# Fitting a nanobody to an aldo/keto reductase

This site on an aldo/keto reductase from Hyphomicrobiales posed a problem of mixed chemistry. The target's nonpolar Phe19, Ile105 and Met132 shared a surface with its Arg81, His82, Arg128 and exposed loop backbone, so a binder had to accommodate both greasy and polar groups.

Target sequence: MADVGAAVRAAGIARSQIFITTKVWVSNYSGSRFMASVDQSLADLQTDYIDLLLVHWPHGGASIAEQIEGLNRAVESGRVRHIGVSNYNSEMLRAATALSKHLLITNQVEYHPFLDQSAVLAQLAAERSSLMAYCGMAVGRVFETDLLASIAARRQRSVAQVVLRWLIQQERGVALSRTENIERIRSNTRIFDFLLTDDEMAAISALGAPGSRIVNPPHLAPDWD

Starting nanobody: QVQLQESGGGLVQPGGSLTLSCAASGYTYNIIDMGWFRQAPGKENEGVAAIDIGVGRATYADSVKGRFTISRDNAKDTVYLRMNSLKPEDTAIYYCASKTLLFAGLNVYAYWGQGTQVTVSS

A model of the two together, with the target as the first chain:
């Protein structure tokens, strides 16, 4: 296997060493506001491209068709490298994929041990796309959970590292969103040098319970699967 | 999770052509970019060409622009590097590499093939 460190030093610019994700807010979905929002983000970030552009919520601004049209224009213009959606349920994701001329590489949704996303994961697999998790620590609930603490002790890892490992070890791989929670963990990211057993993976997944969704703003969020 | 297998290397005369292939297997749904890198004897590894999985935007090192073309076949999870007008300085081990969304926060090519030798000599 070739040296990963040598690949990082390949003839890239300092900007090329950073992966930037940004979102379009619902009020900017229509008309010229979509591209104006992207251009404002580029100006604010002082860069000529974004790596991943997402729409923020499916409701509250414009139809799914308008959202997808805006995403397609943005990627075709060269302003963004990749596009995706956030907070879509399975039906919306299927509709968005049918409307898009370009691959929607992700649906960013709340996902943690207490929130089952089997339906969204199944639809993403059908669309050759991936889930990107936000609120993976369930706003601290994971640190109050005896099962997770016991696995962490056995693996000589933190609870956060166990949860992150559970996310990335899933069959289709679950990507992590960039959040302040992840920055507390990332400085020494010992999540790539161990594995959870199949029993540990199943036990963590079995923590799922009704009523565990944390981020569910009325008027923006869909009917969930 | 992702395995990459290069093929198509070999010995070719100056001015000749080769096409390299890189087939991805495993959990390929997370791949967002694929690229070709090369390492000549005694030199650092350098980027040659890259292509994104979305719109297929290609980028090239200055030393190969106009001579090399990267392309993809998403149905086969395969990228190609068509190399024309080969020069002795193109002699190197060529590696295929991929970026995945799983590691996007690190922004690295996390998966690499074993490499294929290209030798340009008379």
């Amino acid at each position: 296997m070739a040296d990963v460190g040598a690949a990082v030093r390949a003839a890239g610019i300092a900007r090329s060493q950073i992966f930037i994700t940004t979102k379009v807010w619902v009020s900017n979905y229509s008309g010229s506001r979509f591209m104006a929002s992207v251009d404002q983000s580029l100006a604010d970030l002082q860069t000529d491209y974004i790596d991943l552009l997402l729409v923020h919520w499916p409701h509250g601004g414009a139809s799914i068709a308008e959202q997808i049209e805006g995403l397609n224009r943005a990627v075709e213009s060269g302003r963004v490298r990749h596009i995706g959606v956030s907070n879509y349920n399975s039906e919306m994701l299927r509709a968005a994929t049918a409307l898009s001329k370009h691959l929607l590489i992700t649906n960013q949704v709340e996902y943690h041990p207490f929130l089952d996303q089997s339906a969204v994961l199944a639809q993403l697999a059908a669309e050759r796309s991936s889930l990107m998790a936000y609120c993976g620590m369930a706003v601290g609930r994971v640190f109050e959970t005896d099962l997770l603490a016991s696995i962490a002790a056995r693996r000589q890892r933190s609870v956060a590292q166990v949860v992150l490992r559970w996310l990335i070890q899933q069959e289709r791989g679950v990507a992590l969103s960039r959040t302040e929670n992840i920055e507390r963990i990332r400085s020494n990211t010992r999540i790539f040098d161990f594995l959870l057993t199949d029993d540990e993976m199943a036990a963590i997944s079995a923590l799922g319970a009704p009523g565990s969704r944390i981020v569910n703003p009325p008027h923006l969020a869909p009917d969930w699967d | 999770q992702v395995q990459l297998q290069e093929s198509g290397g070999g010995l070719v005369q100056p001015g000749g052509s080769l096409t390299l292939s890189c087939a991805a297997s495993g959990y390929t749904y997370n791949i967002i970019d694929m690229g070709w890198f090369r390492q000549a004897p005694g030199k650092e590894n350098e980027g040659v060409a890259a292509i994104d999985i979305g719109v297929g935007r290609a980028t090239y090192a200055d030393s190969v622009k106009g001579r090399f073309t990267i392309s993809r076949d998403n149905a086969k999870d395969t990228v190609y590097l068509r190399m024309n007008s080969l020069k002795p300085e193109d002699t190197a081990i060529y590696y295929c590499a991929s970026k995945t969304l799983l590691f996007a926060g690190l922004n690295v090519y996390a998966y690499w093939g074993q490499g294929t030798q290209v030798t340009v000599s008379s």

Every structure and every verdict on binding here was computed, not measured. Numbering runs sequentially along each chain rather than by an antibody scheme, and residues are the binder's unless assigned to the target. Each variant was compared with the baseline, the best design up to that point.

## CDR3 and the nonpolar surface

With tryptophan in place of Phe103, binding was predicted to be comparable, and the baseline stood. The larger ring kept the contact with target Phe192 and reached target Asn188, but Ala104 left target Phe19. Gains and losses may have cancelled.

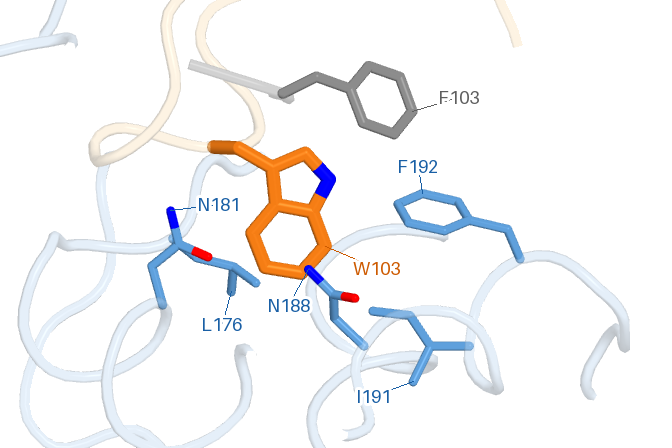
Tryptophan (orange) in place of Phe103 (gray), with target residues in blue, including Asn188 and Phe192. Throughout, dashed lines are the polar contacts of just the one model drawn; only those that persist from model to model count as bonds in the text.

The variant with asparagine in place of Leu101 was classed as strongly reducing predicted affinity. Leucine had nestled against target Ile105, Thr106, Met132 and Ala175, whereas this variant could not be placed reliably. Burying an amide in that largely nonpolar patch was probably costly.

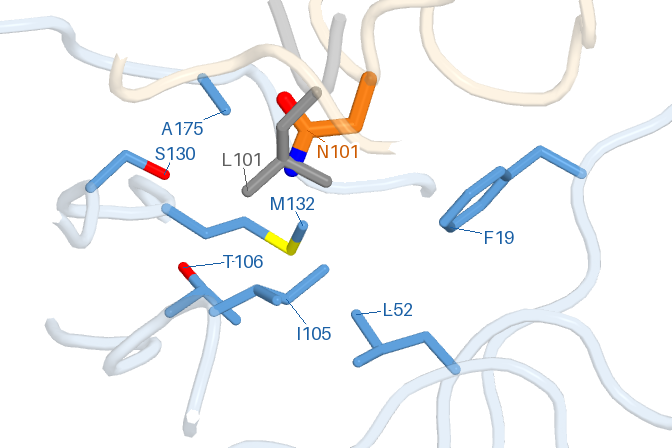
Asparagine in place of Leu101, with target Ile105, Met132 and Ala175.

For modelled binding, threonine in place of Leu101 was very harmful. Again no dependable complex emerged. Short and polar, threonine presumably could not cover the surface that leucine had.

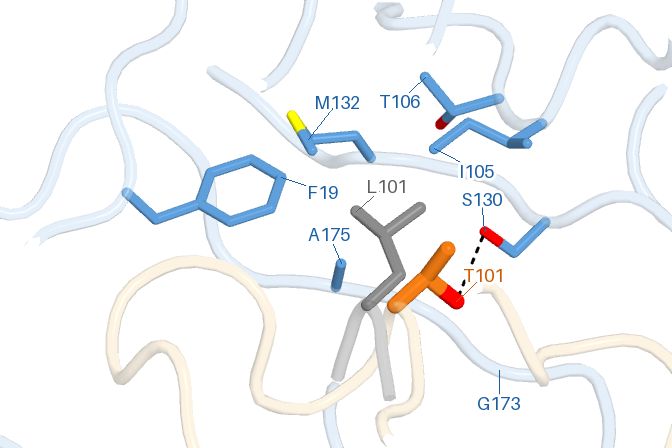
Threonine in place of Leu101, with target Ile105, Thr106 and Met132.

## CDR2 beside a target helix

Swapping in tyrosine in place of Val55 made a stronger predicted binder, which became the baseline. Tyrosine preserved the contacts with target Val75 and His102 and extended to target Glu76, suggesting that a broad ring covered this helix better. Elsewhere, Tyr29 met target Ser129, and the Asn74 backbone hydrogen-bonded to target Arg128.

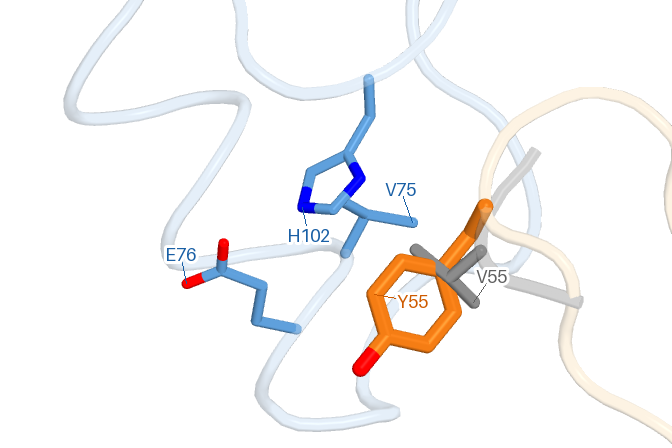
Tyrosine in place of Val55, with target Val75, Glu76 and His102.

## CDR1 and CDR3 along the target's loops

Given aspartate in place of Thr28, arginine in place of Leu102 and asparagine in place of Gly105, the computed hold stayed about level, and the changes were not kept. Arginine rested on target Ile168 as leucine had, perhaps through its hydrocarbon stem. Asp28 found no lasting partner, and Asn105 only grazed the target.

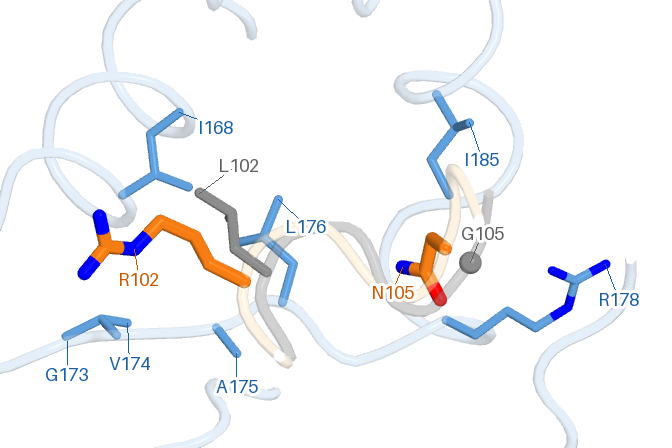
Arginine in place of Leu102 and asparagine in place of Gly105, with target Ile168 and Arg178.

When the binder carried phenylalanine in place of Tyr29, lysine in place of Leu101 and phenylalanine in place of Leu102, binding was expected to be far poorer. No trustworthy arrangement was found. A charge facing target Met132 was a plausible cause, although this variant did not isolate it.

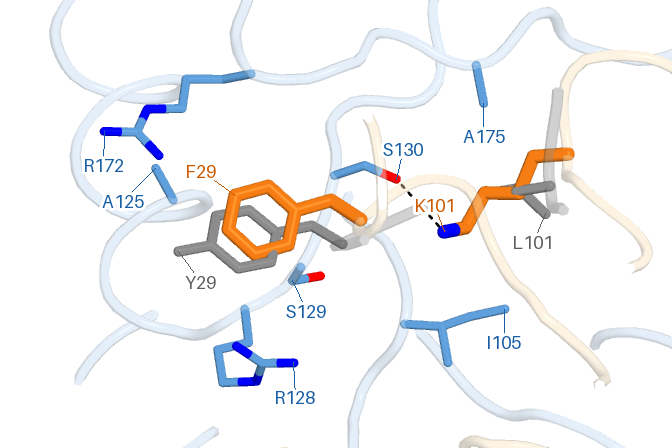
Lysine in place of Leu101 and phenylalanine in place of Tyr29, with target Ile105 and Arg128.

The variant combining threonine in place of Asn30, isoleucine in place of Leu101 and histidine in place of Phe103 was predicted to enhance affinity, and became the baseline. Isoleucine kept leucine's partners and added target Ile105, while histidine remained against target Phe192. Thr30 lacked asparagine's hydrogen bond to the backbone of target Gly173. No single change could take the credit.

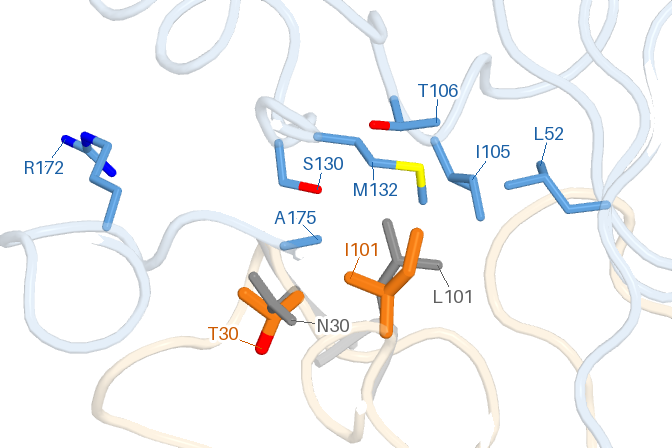
Isoleucine in place of Leu101 and threonine in place of Asn30, with target Ile105, Met132 and Arg172.

For predicted binding, phenylalanine in place of Tyr29, methionine in place of Leu102 and valine in place of Asn107 were together harmful. Phe29 lost the hydrogen bond to target Arg172, and Val107 lost the one to the backbone of target Ser16. Position 102 shifted from target Val174 to Ile168. Removing the polar groups may explain the decline.

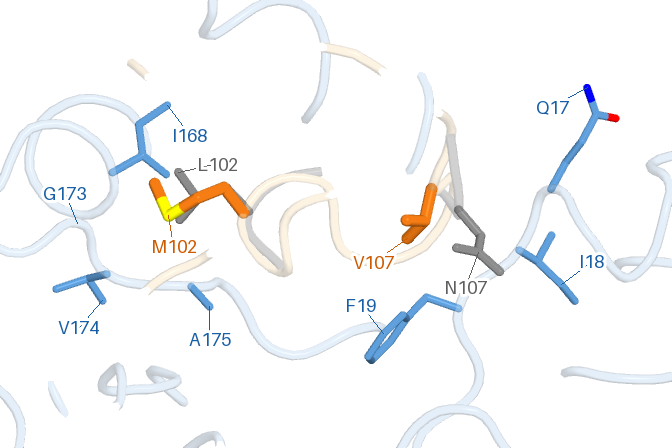
Valine in place of Asn107 and methionine in place of Leu102, with target Gln17, Phe19 and Ile168.

## Around target Arg81 and His82

Putting proline in place of Ile53 left an about equally good predicted binder, so the baseline stayed. Isoleucine had merely brushed target Leu103, and proline made no consistent contact. New hydrogen bonds from Tyr29 and Thr30 to target backbone perhaps offset the one lost between Asp33 and target His82.

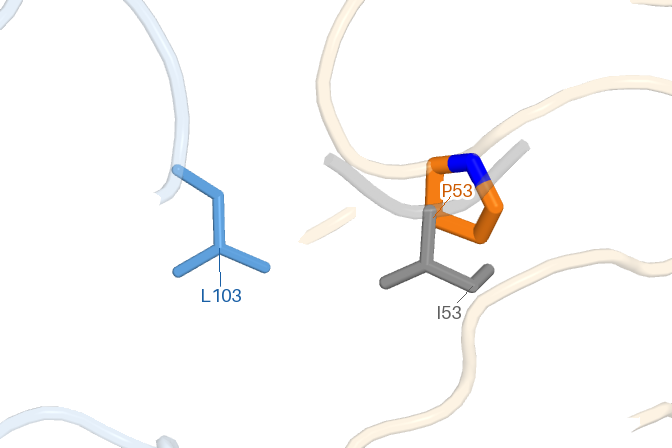
Proline in place of Ile53, with target Leu103.

Provided threonine stood in place of Asp52, the modelled hold tightened, giving a new baseline. Aspartate had lain against target His82; threonine touched target Arg81 as well, and Tyr29 gained a hydrogen bond to the backbone of target Arg172. Even near arginine, fit apparently mattered more here than negative charge.

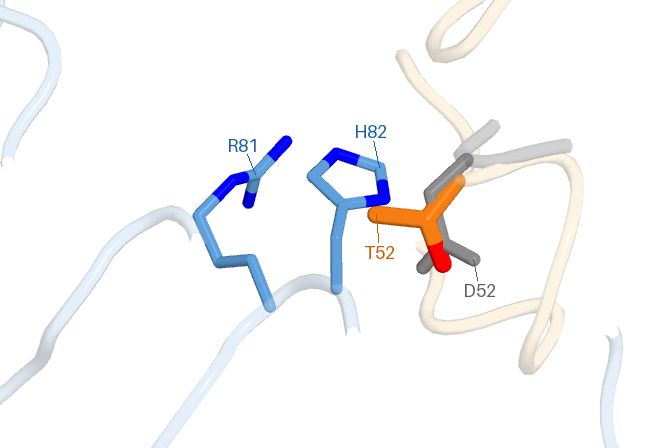
Threonine in place of Asp52, with target Arg81 and His82.

With proline in place of Asp33 and glutamine in place of Leu106, binding was predicted to be much poorer. Asp33 had formed a salt bridge with target Arg81 and a hydrogen bond with target His82, neither possible for proline's side chain. Leu106 had made only glancing contact. The variant had no reliable placement, leaving the cause uncertain.

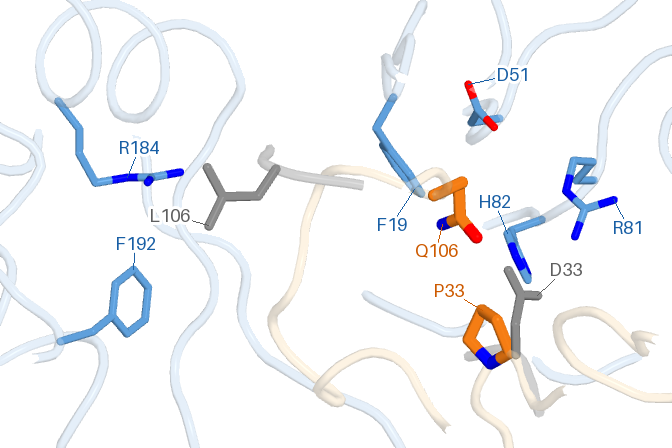
Glutamine in place of Leu106 and proline in place of Asp33, overlaid on the baseline pose, with target Arg81, His82 and Phe192.

The variant pairing proline in place of Asp33 with tyrosine in place of Leu102 was classed as sharply lowering computed affinity. Leucine had lain along target Gly173, Val174 and Ala175, but the new contacts could not be modelled with confidence. Suspicion fell on the recurring proline, though it was never tested alone.

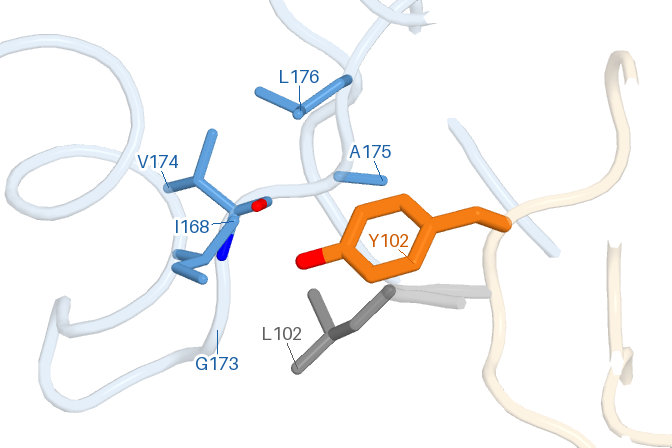
Tyrosine in place of Leu102, overlaid on the baseline pose, with target Gly173, Val174 and Ala175.

## Target Phe19 and the neighboring strands

For computed binding, leucine in place of Ile101 with proline in place of Gly105 was beneficial, and both entered the baseline. Leucine added target Phe19 to isoleucine's partners. Where glycine had no stable contact, proline leaned on target Ile185 and made a main-chain hydrogen bond with target Phe19, possibly also stiffening CDR3. Tyr27 gained hydrogen bonds to the backbone of target Gln169 and Gln170, although Thr28 and Tyr29 gave up others.

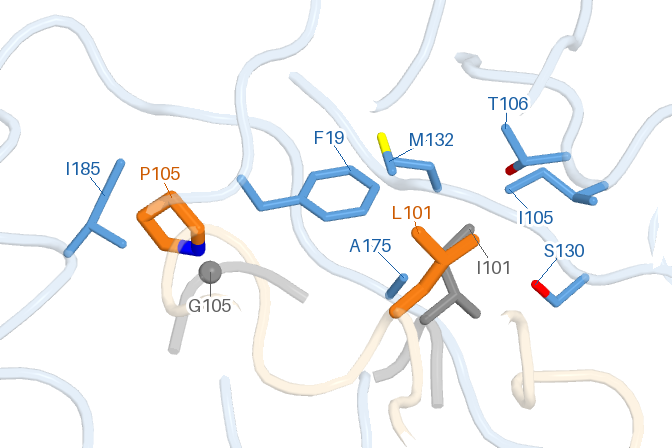
Leucine in place of Ile101 and proline in place of Gly105, with target Phe19, Met132 and Ile185.

Swapping in valine in place of Leu101 and phenylalanine in place of Leu102 left a far weaker predicted binder. Valine retained only target Ala175, Phe102 lay along target Gly173 to Ala175 without touching Ile168, and Tyr27 lost its hydrogen bonds. Valine was probably too short, though the neighboring ring may have contributed.

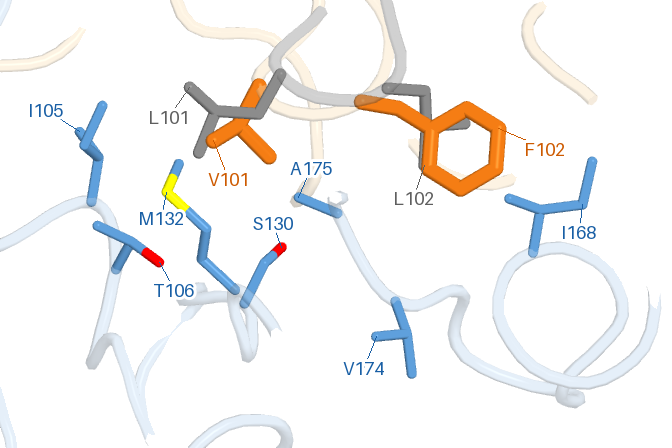
Valine in place of Leu101 and phenylalanine in place of Leu102, with target Met132, Ile168 and Ala175.

Given aspartate in place of Thr52, lysine in place of Gly54 and tyrosine in place of Asn107, the predicted hold loosened greatly. Tyr107 kept asparagine's packing but lost its hydrogen bonds to the backbone of target Ser16 and Ile18. Lys54 reached target His82 and Ile105, perhaps crowding its neighbors: Asp52 scarcely met that histidine, and Asp33 no longer bonded to it.

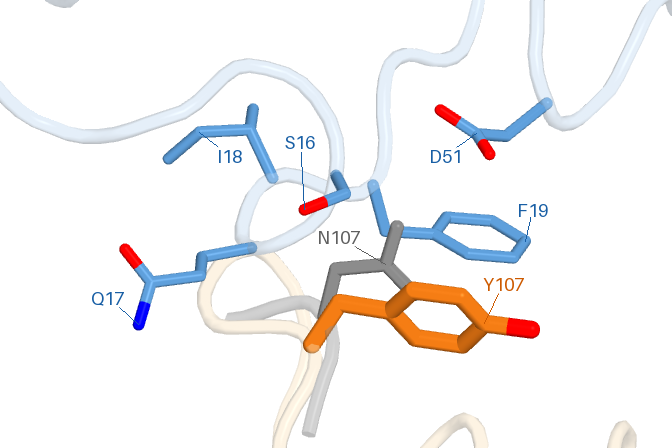
Tyrosine in place of Asn107, with target Ser16, Gln17, Ile18 and Phe19.

With glutamate in place of Asp33, binding was expected to be poorer. The longer acid traded the hydrogen bond to target His82 for a salt bridge with target Arg81, while Leu101 slipped off target Phe19 and Thr106. Since charge was unchanged, reach was the likely problem.

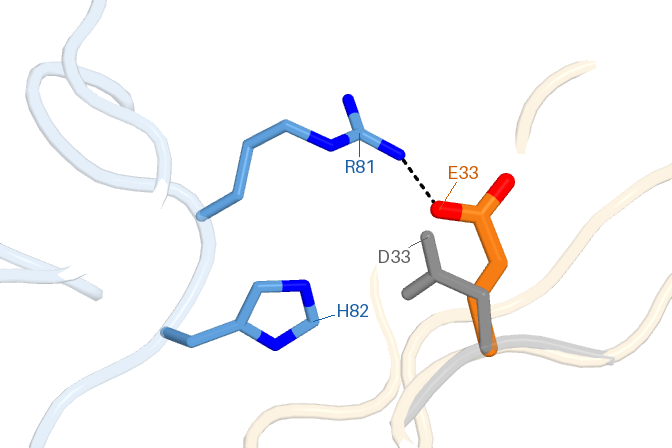
Glutamate in place of Asp33, with target Arg81 and His82.

## The whole interface

The best design carried Thr30, Thr52, Tyr55, His103 and Pro105, with Leu101 restored. Its interface was modelled confidently, and its predicted binding far surpassed the starting nanobody's.

Final sequence: QVQLQESGGGLVQPGGSLTLSCAASGYTYTIIDMGWFRQAPGKENEGVAAITIGYGRATYADSVKGRFTISRDNAKDTVYLRMNSLKPEDTAIYYCASKTLLHAPLNVYAYWGQGTQVTVSS

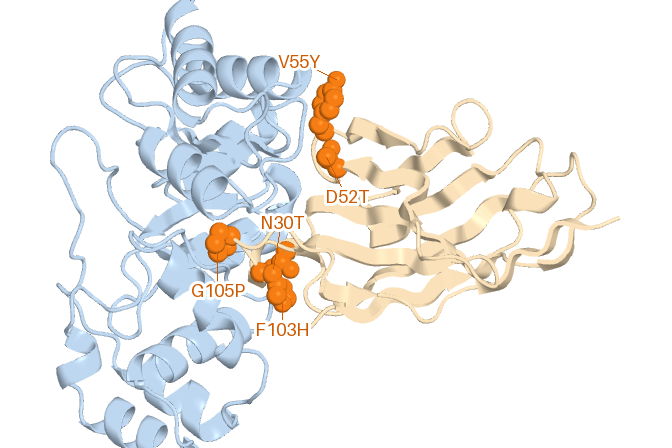
The final complex, with the target pale blue, the binder pale orange and side chains that differ from the start as orange spheres.

The predictions favored leucine or isoleucine at 101, against target Ile105, Thr106, Met132 and Ala175. Around that anchor they favored short polar side chains: Asp33 for target His82, and Asn107 for the target backbone at Ser16 and Ile18. Tyrosine at 55 and threonine at 52 each helped alone, while Thr30, His103 and Pro105 were supported only in combinations. Tyr27 and Tyr29 supplied packing and hydrogen bonds along the target's loops, and position 103 accepted several aromatic rings against target Phe192.

The predictions argued against small polar residues at 101 and a longer acid at 33. With less certainty, because other changes came along, they also disfavored lysine or valine at 101, proline at 33, aromatic rings at 102 and replacing Asn107.